# Varying an antibody against a DUF2922 protein

The target is a bacterial DUF2922 domain-containing protein: MNPIEITYRYLVDWMNAKGEMVQNTIAATSMQDAMTEIQEIEGTPFSINGSGKPRFVNIRQIDQEIRED

The starting antibody Fv, numbered sequentially along each chain: VH: QVQLQQSGPRLVRPSQTLSLTCAISGDSINTNYEILSWIRQSPSRGLEWLGRTVLRSRPRNDYAVSVKSRITVNPDTSRNQFTLQLNSVTPEDTALYYCARRHFPLPGGKRIQKFYWGQGTLVTVSS VL: QSALTQPASVSGSPGQSITISCTGTSSDIGGGYFVNWYQQHPDKAPKVLLYEDSKRPSGVSSRFSGSKSGNTASLTISGLQAEDQADYHCSSKDYGESWVFGGGTKLTVL

Computed backbone of the complex, before any changes:
């Protein structure tokens, strides 16, 4: 029996490794999951001190959906 | 089972455009969970990343600096495939070309990482 | 332009552990960029063994493990088996927004 998982869409702003501000919508189970996906796309963890690159800027939930794959 | 099947010419003349297609079978391209890439391999330079398309609500293409002026990667979700176009080829573009798919869906609450590669297409650029 | 340095070849006997190094610079591995590892048997496409430095995709044996320190990433294969004989590649993203690969390491199982 597989539990049903709720997936959300998050609007995320981040600074990429080149220092460019980018925005996109990420489907994820949590804000932390969405941030993890972006780090995978960028190929590196976000900067710990918040002044490096890449770095996280903002995230907010914009809707809800149920996803299975 | 999911497979990436490549097609395209095996011989291209210098100055022409190299076009390759990667068709996905056994699964559909999802506009929220896909990174679609092209990589080539040659004896002189080994593995070389060429570019990718990151499919999200705002798709993004990233290209290697060495080919950025000549390359286009295009997804075609309606045909369940993606393509490489490399313009103005020279003999230095002779290589074994691979397509690759990184798929990371969110089934049942756990993110899964799935990696797929095409079989490779040996492309020779010569007169 | 950064290139990742791997030893050209490594050998080991069945049952032993071996380690393959992948050394970059502060512009790639040393800058915190993730390292992936690939296995490539002759005449086959590469296969992802590890991603994000040490994570294994489903279906990859726990005999393969990864670590990273400074500018150097390491792939360790424990309990070496005959089918592990292959070429091994590493990759990382660099500051120029390109992925770069090591030159590859041929593993021979004696």
């Amino acid at each position: 029996m597989n539990p049903i998982e709720i997936t959300y869409r998050y609007l995320v702003d981040w600074m990429n490794a080149k220092g460019e501000m980018v925005q996109n919508t990420i489907a994820a189970t949590s804000m932390q999951d969405a941030m993890t996906e972006i780090q995978e796309i960028e190929g590196t963890p976000f900067s710990i001190n918040g002044s490096g690159k890449p770095r996280f800027v903002n995230i907010r939930q914009i809707d809800q959906e149920i996803r299975e794959d | 089972q999911v497979q990436l099947q490549q097609s395209g010419p095996r011989l291209v003349r210098p100055s022409q455009t190299l076009s390759l297609t990667c068709a996905i079978s056994g699964d559909s391209i999802n506009t929220n969970y896909e990174i679609l890439s092209w990589i080539r391999q040659s004896p002189s330079r080994g593995l070389e990343w060429l570019g990718r398309t990151v499919l999200r609500s705002r798709p993004r293409n990233d290209y290697a600096v060495s080919v950025k002026s000549r390359i286009t990667v295009n997804p075609d979700t309606s045909r369940n495939q993606f393509t490489l176009q490399l313009n103005s080829v020279t003999p230095e573009d002779t290589a074994l070309y691979y397509c690759a798919r990184r798929h990371f869906p969110l089934p049942g609450g756990k993110r899964i990482q799935k990696f797929y590669w095409g079989q490779g297409t040996l492309v020779t650029v010569s007169s | 332009q950064s290139a990742l340095t791997q030893p050209a070849s490594v050998s080991g006997s069945p049952g032993q552990s071996i380690t393959i190094s992948c050394t970059g610079t502060s512009s790639d591995i040393g800058g915190g960029y993730f390292v992936n590892w690939y296995q490539q048997h002759p005449d086959k496409a590469p296969k992802v063994l590890l991603y994000e430095d040490s994570k294994r995709p489903s279906g990859v044996s726990s005999r393969f493990s990864g670590s990273k320190s400074g500018n150097t990433a390491s792939l360790t294969i424990s309990g070496l088996q005959a089918e592990d004989q292959a070429d091994y590649h590493c990759s990382s993203k660099d500051y120029g927004e390109s992925w770069v690969f090591g030159g590859g390491t041929k593993l021979t199982v004696l």

All structures and binding effects described here are computed, not measured.

## 1. Heavy R58->N/H103->G

In CDR-H2, heavy R58 hydrogen-bonds to target Q23 and N24 and rests against N24. Heavy H103, in CDR-H3, has no stable contact. Predicted affinity stays about level, so the starting design remains the template. Heavy N58 still bonds to both target residues, and G103 finds no partner.

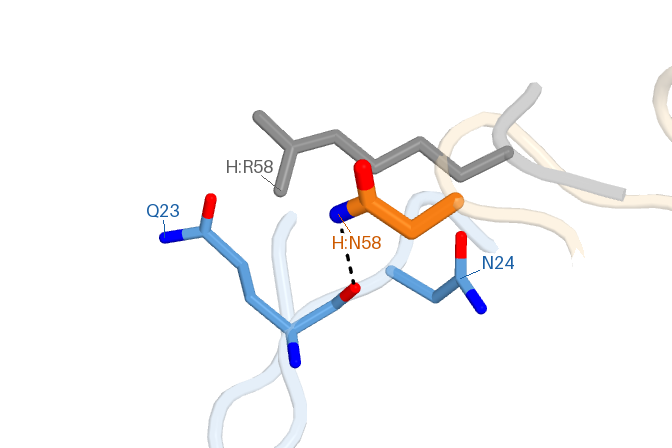
Heavy R58->N, with the old side chain in gray, the new one in orange, and target Q23 and N24 in blue. Dashes in these pictures mark polar contacts in a single prediction; the text counts only contacts that most of the models share.

## 2. Heavy Y33->N

Heavy Y33, in CDR-H1, lies against target A27 and R67 and hydrogen-bonds to R67. The change leaves predicted binding much the same. Asparagine loses those contacts, but new ones may compensate: heavy G109 bonds to target E5, and heavy R111 meets target D33.

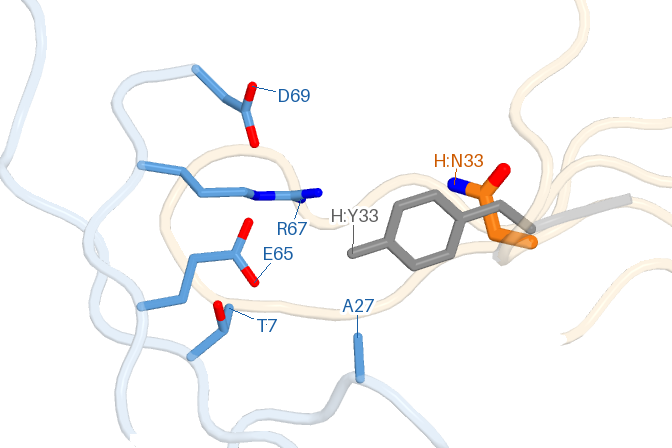
Heavy Y33->N beside target A27 and R67.

## 3. Heavy R52->L/G108->Y and light E97->Y

Heavy R52 hydrogen-bonds to the backbone of target I41, heavy G108 grazes target E5, and light E97 leans on target K18. This candidate is a poorer predicted binder. Its placement is uncertain, so contacts cannot show which change is responsible.

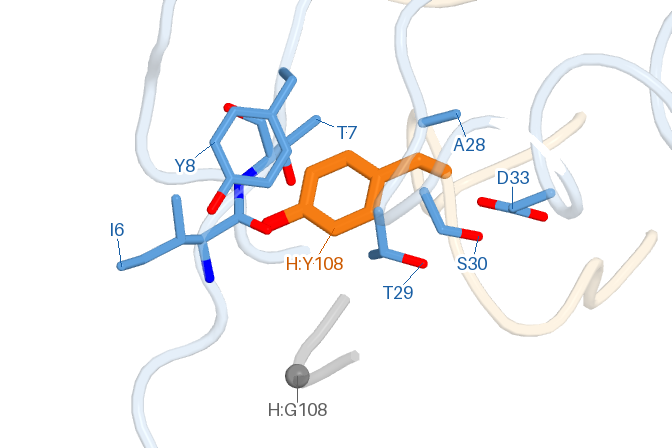
Heavy G108->Y overlaid on the template's pose, near target T7, A28 and T29.

## 4. Heavy Y33->E and light Y51->P

Heavy Y33 contacts target A27 and R67, while framework residue light Y51 brushes target E40. Predicted affinity hardly moves. The complex is not modelled reliably enough to say whether the glutamate pairs with target R67.

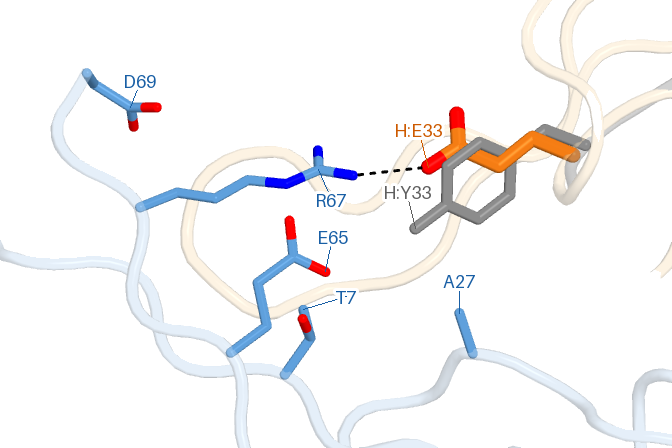
Heavy Y33->E with target A27, E65 and R67.

## 5. Heavy R60->Y/P107->K

Heavy R60 forms a salt bridge with target E42, and heavy P107 has no lasting contact. The pair is expected to leave affinity about unchanged. Heavy Y60 and K107 only skim target I41 and E5, respectively. Salt bridges to target E42 and E40 disappear, perhaps balanced by neighboring residues' new contacts with target I41, T29 and E5.

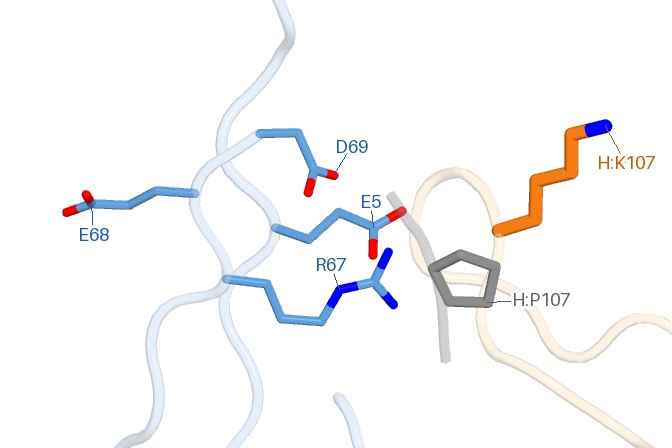
Heavy P107->K near target E5 and D69.

## 6. Heavy Y33->W/P105->K and light F34->T

Heavy Y33 touches target A27 and R67, while heavy P105 has no regular partner. Light F34, in CDR-L1, covers target Q39, G43, T44 and P45 and shares a backbone hydrogen bond with G43. Predicted affinity falls, and no dependable pose emerges. Threonine may be too small to replace the ring, though its effect is not isolated.

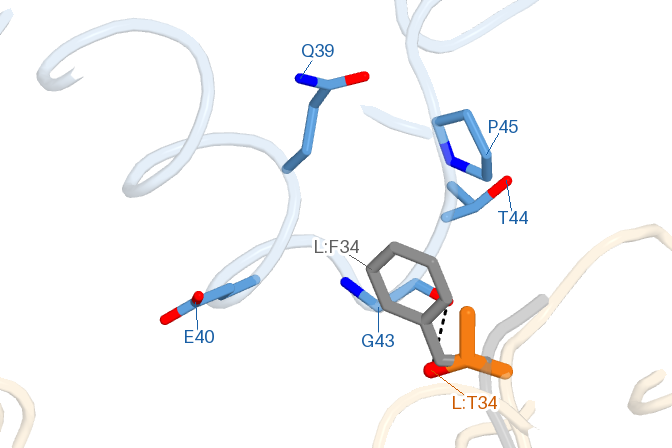
Light F34->T beside target Q39, G43, T44 and P45.

## 7. Heavy G108->L

Heavy G108, in CDR-H3, makes only glancing contact with target E5. Leucine is predicted to impair binding. Its contacts are unresolved, but the loop may need glycine's small size or backbone flexibility.

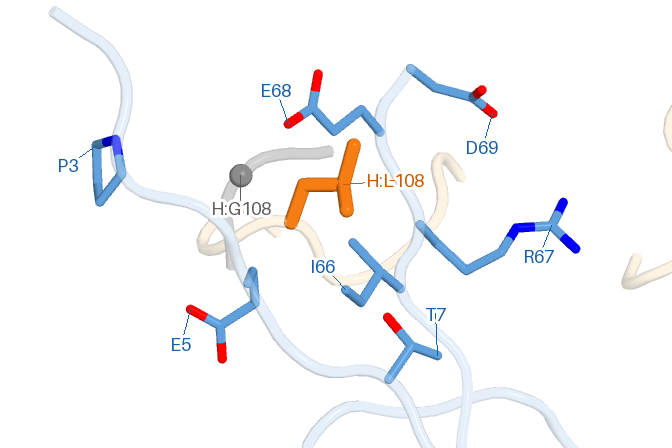
Heavy G108->L overlaid on the template's pose, near target E5, T7 and R67.

## 8. Heavy N30->Y/R58->D and light Y33->L

Heavy N30 just reaches target R67, heavy R58 bonds to target Q23 and N24, and light Y33 sits against target A17 and T44. Together, the changes are expected to reduce affinity. Without a trustworthy pose, the cause stays open.

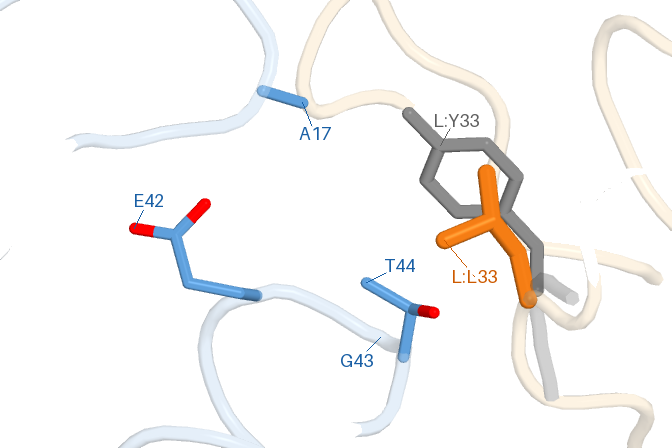
Light Y33->L overlaid on the template's pose, near target A17 and T44.

## 9. Heavy R58->N

Heavy R58, the partner of target Q23 and N24, now changes alone. Predicted affinity rises, and this candidate becomes the template. Heavy N58 bonds to the backbone of target Q23 and keeps its own backbone bond to N24. A shorter side chain may cost less to hold in place. By comparison, heavy H103->G appears to cancel this gain in candidate 1.

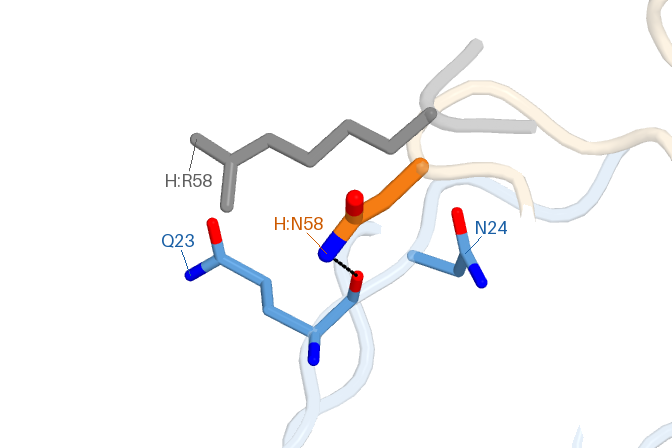
Heavy R58->N beside target Q23 and N24.

## 10. Heavy R56->L/L106->I/Q113->R

Heavy R56 lies across target N24 and I26 and forms a salt bridge with E37. In CDR-H3, heavy L106 contacts target T7 and A28, and heavy Q113 now only grazes target E40. Predicted affinity rises sharply, and all three changes enter the template.

Heavy L56 retains target N24 and I26, heavy I106 shifts to target T29, and heavy R113 takes over the bridge to target E37. Heavy Y33 also moves onto target I26 and E37. Leucine plausibly suits the nonpolar I26 and arginine the acidic helix, but no single change can take the credit.

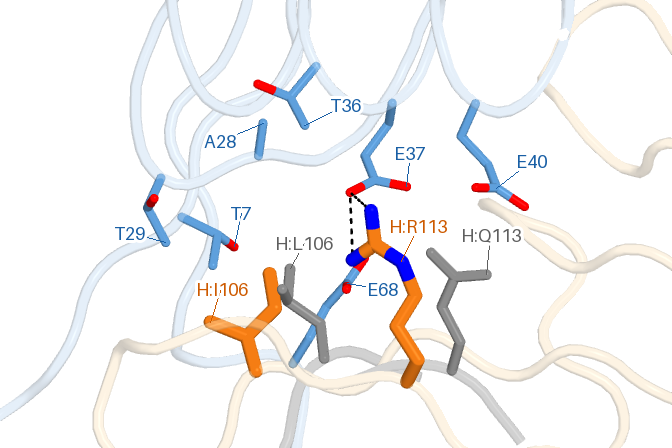
Heavy L106->I/Q113->R with target A28, T29, E37 and E40.

## 11. Heavy I106->R and light Y33->Q/K93->D

Heavy I106 touches target T29, and light Y33 covers target G43 and T44. Light K93, in CDR-L3, lies along target E42 and bonds to its backbone. The result is a much poorer predicted binder with no reliable placement. Aspartate may repel target E42, and the other changes may cost packing.

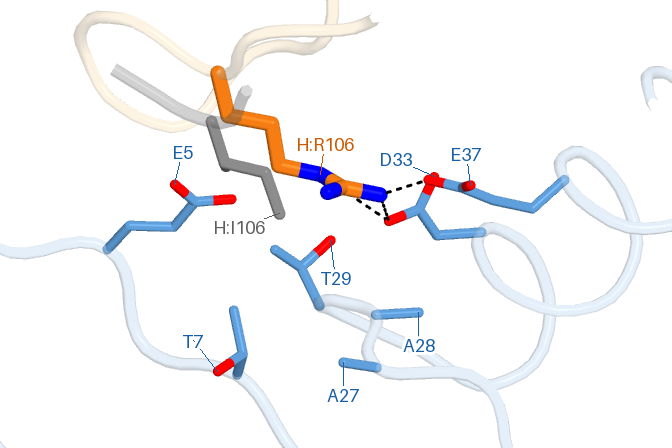
Heavy I106->R near target A28, T29 and D33.

## 12. Heavy P107->N

Heavy P107 makes marginal contact with target D69. Predicted binding is essentially unchanged, and the template keeps proline. Asparagine finds no steady partner, although heavy I106 gains target A28. This side chain probably contributes little.

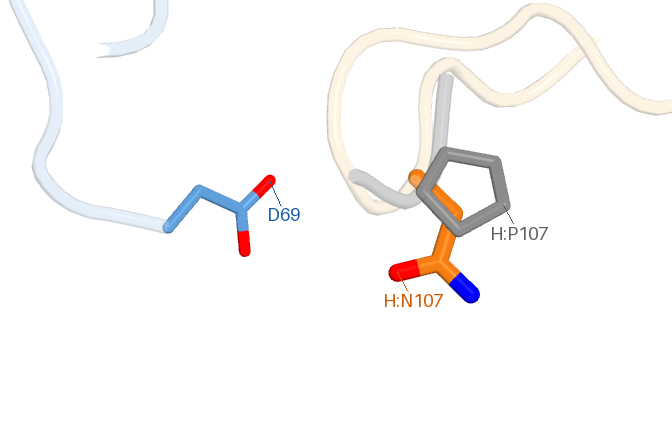
Heavy P107->N near target D69.

## 13. Heavy R60->L and light K93->R

Both residues engage target E42, heavy R60 through a salt bridge and light K93 through packing and a bond to its backbone. The pair is predicted to improve binding and joins the template. Heavy L60 settles against target W14, while light R93 bonds to the backbones of target I41 and E42. The nonpolar contact, arginine's extra hydrogen-bond donors or both may outweigh the lost bridge.

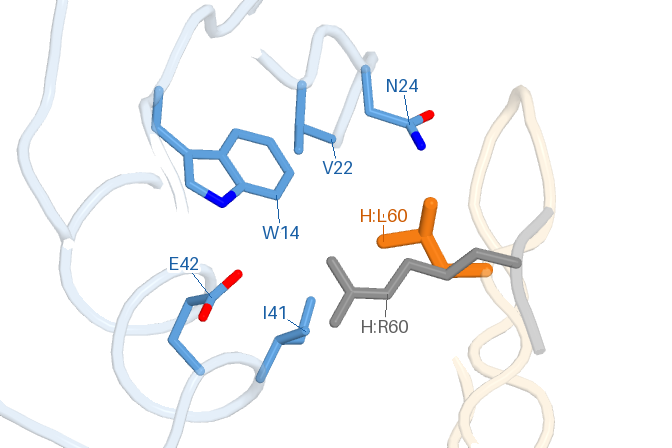
Heavy R60->L with target W14, I41 and E42.

## 14. Heavy V54->W/G108->I and light Y95->E

Heavy V54 rests on target I41, the backbone of heavy G108 bonds to target E5, and light Y95 brushes target A17. Predicted affinity falls. Heavy W54 spreads over target W14, I26, I38 and I41, but heavy I108 loses the E5 bond, and other heavy-chain contacts with target I26, A27 and T29 vanish. Light E95 stays peripheral. Losing glycine may hurt, as in candidate 7, or tryptophan may crowd its neighbors.

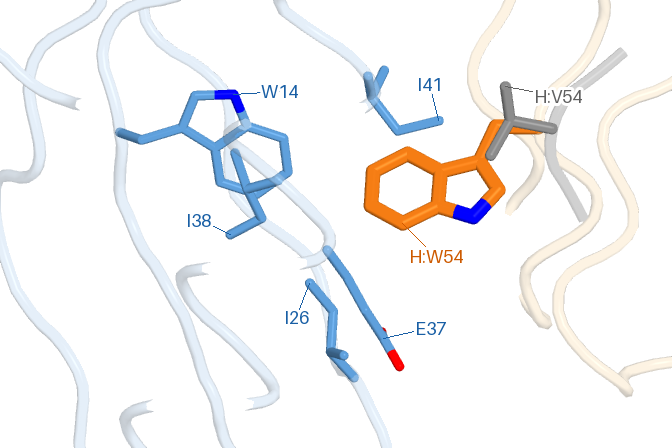
Heavy V54->W among target W14, I26, I38 and I41.

## 15. Heavy Y33->N/R52->I and light F34->L

Heavy Y33 now contacts target I26, E37 and I41, hydrogen-bonding to E37. Heavy R52 holds target I41, and light F34 covers target G43 to P45. Predicted affinity falls steeply. Light L34 preserves its position's contacts, whereas heavy N33 and I52 lose theirs, which points toward the heavy changes. Heavy Y33 may matter more here than in candidate 2, where it has different partners.

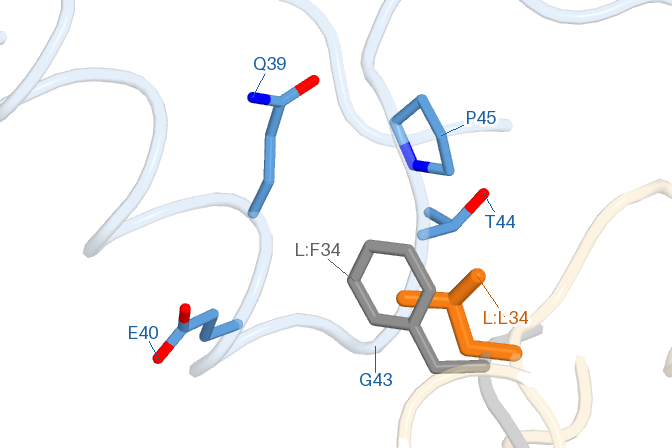
Light F34->L beside target G43, T44 and P45.

## What the predictions favor

Candidate 13 is the best overall and a far better predicted binder than the start. It carries heavy R56->L/R58->N/R60->L/L106->I/Q113->R and light K93->R.

Its sequence: VH: QVQLQQSGPRLVRPSQTLSLTCAISGDSINTNYEILSWIRQSPSRGLEWLGRTVLLSNPLNDYAVSVKSRITVNPDTSRNQFTLQLNSVTPEDTALYYCARRHFPIPGGKRIRKFYWGQGTLVTVSS VL: QSALTQPASVSGSPGQSITISCTGTSSDIGGGYFVNWYQQHPDKAPKVLLYEDSKRPSGVSSRFSGSKSGNTASLTISGLQAEDQADYHCSSRDYGESWVFGGGTKLTVL

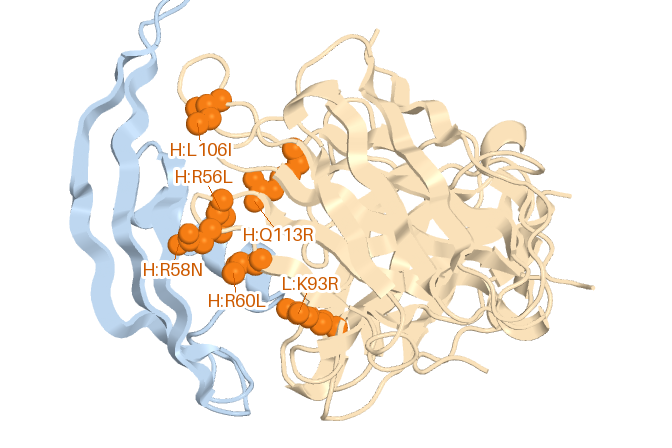
The final complex, with the target in pale blue, the binder in pale orange and side chains that differ from the start as orange spheres.

The predictions favor positive charge facing the target's acidic helix, where heavy R102, R111 and R113 together engage target D33, E37 and E40. At the helix's end, hydrogen-bond donors heavy R52 and light R93 hold the target backbone around I41 and E42.

Target W14, I26 and I41 appear to suit medium-sized nonpolar side chains at heavy 54, 56 and 60, alongside tyrosine at heavy 33. Heavy I106 meets target T29, and aromatic light Y33 and F34 cover the target loop from G43 to P45. Support for these choices comes from modelled contacts and grouped changes, while single changes directly favor asparagine at heavy 58 and glycine at heavy 108.

The predictions argue against bulk at heavy 108. More tentatively, they disfavor an acid at light 93, small or polar replacements for the two light-chain aromatics, and removing heavy Y33 and R52 together.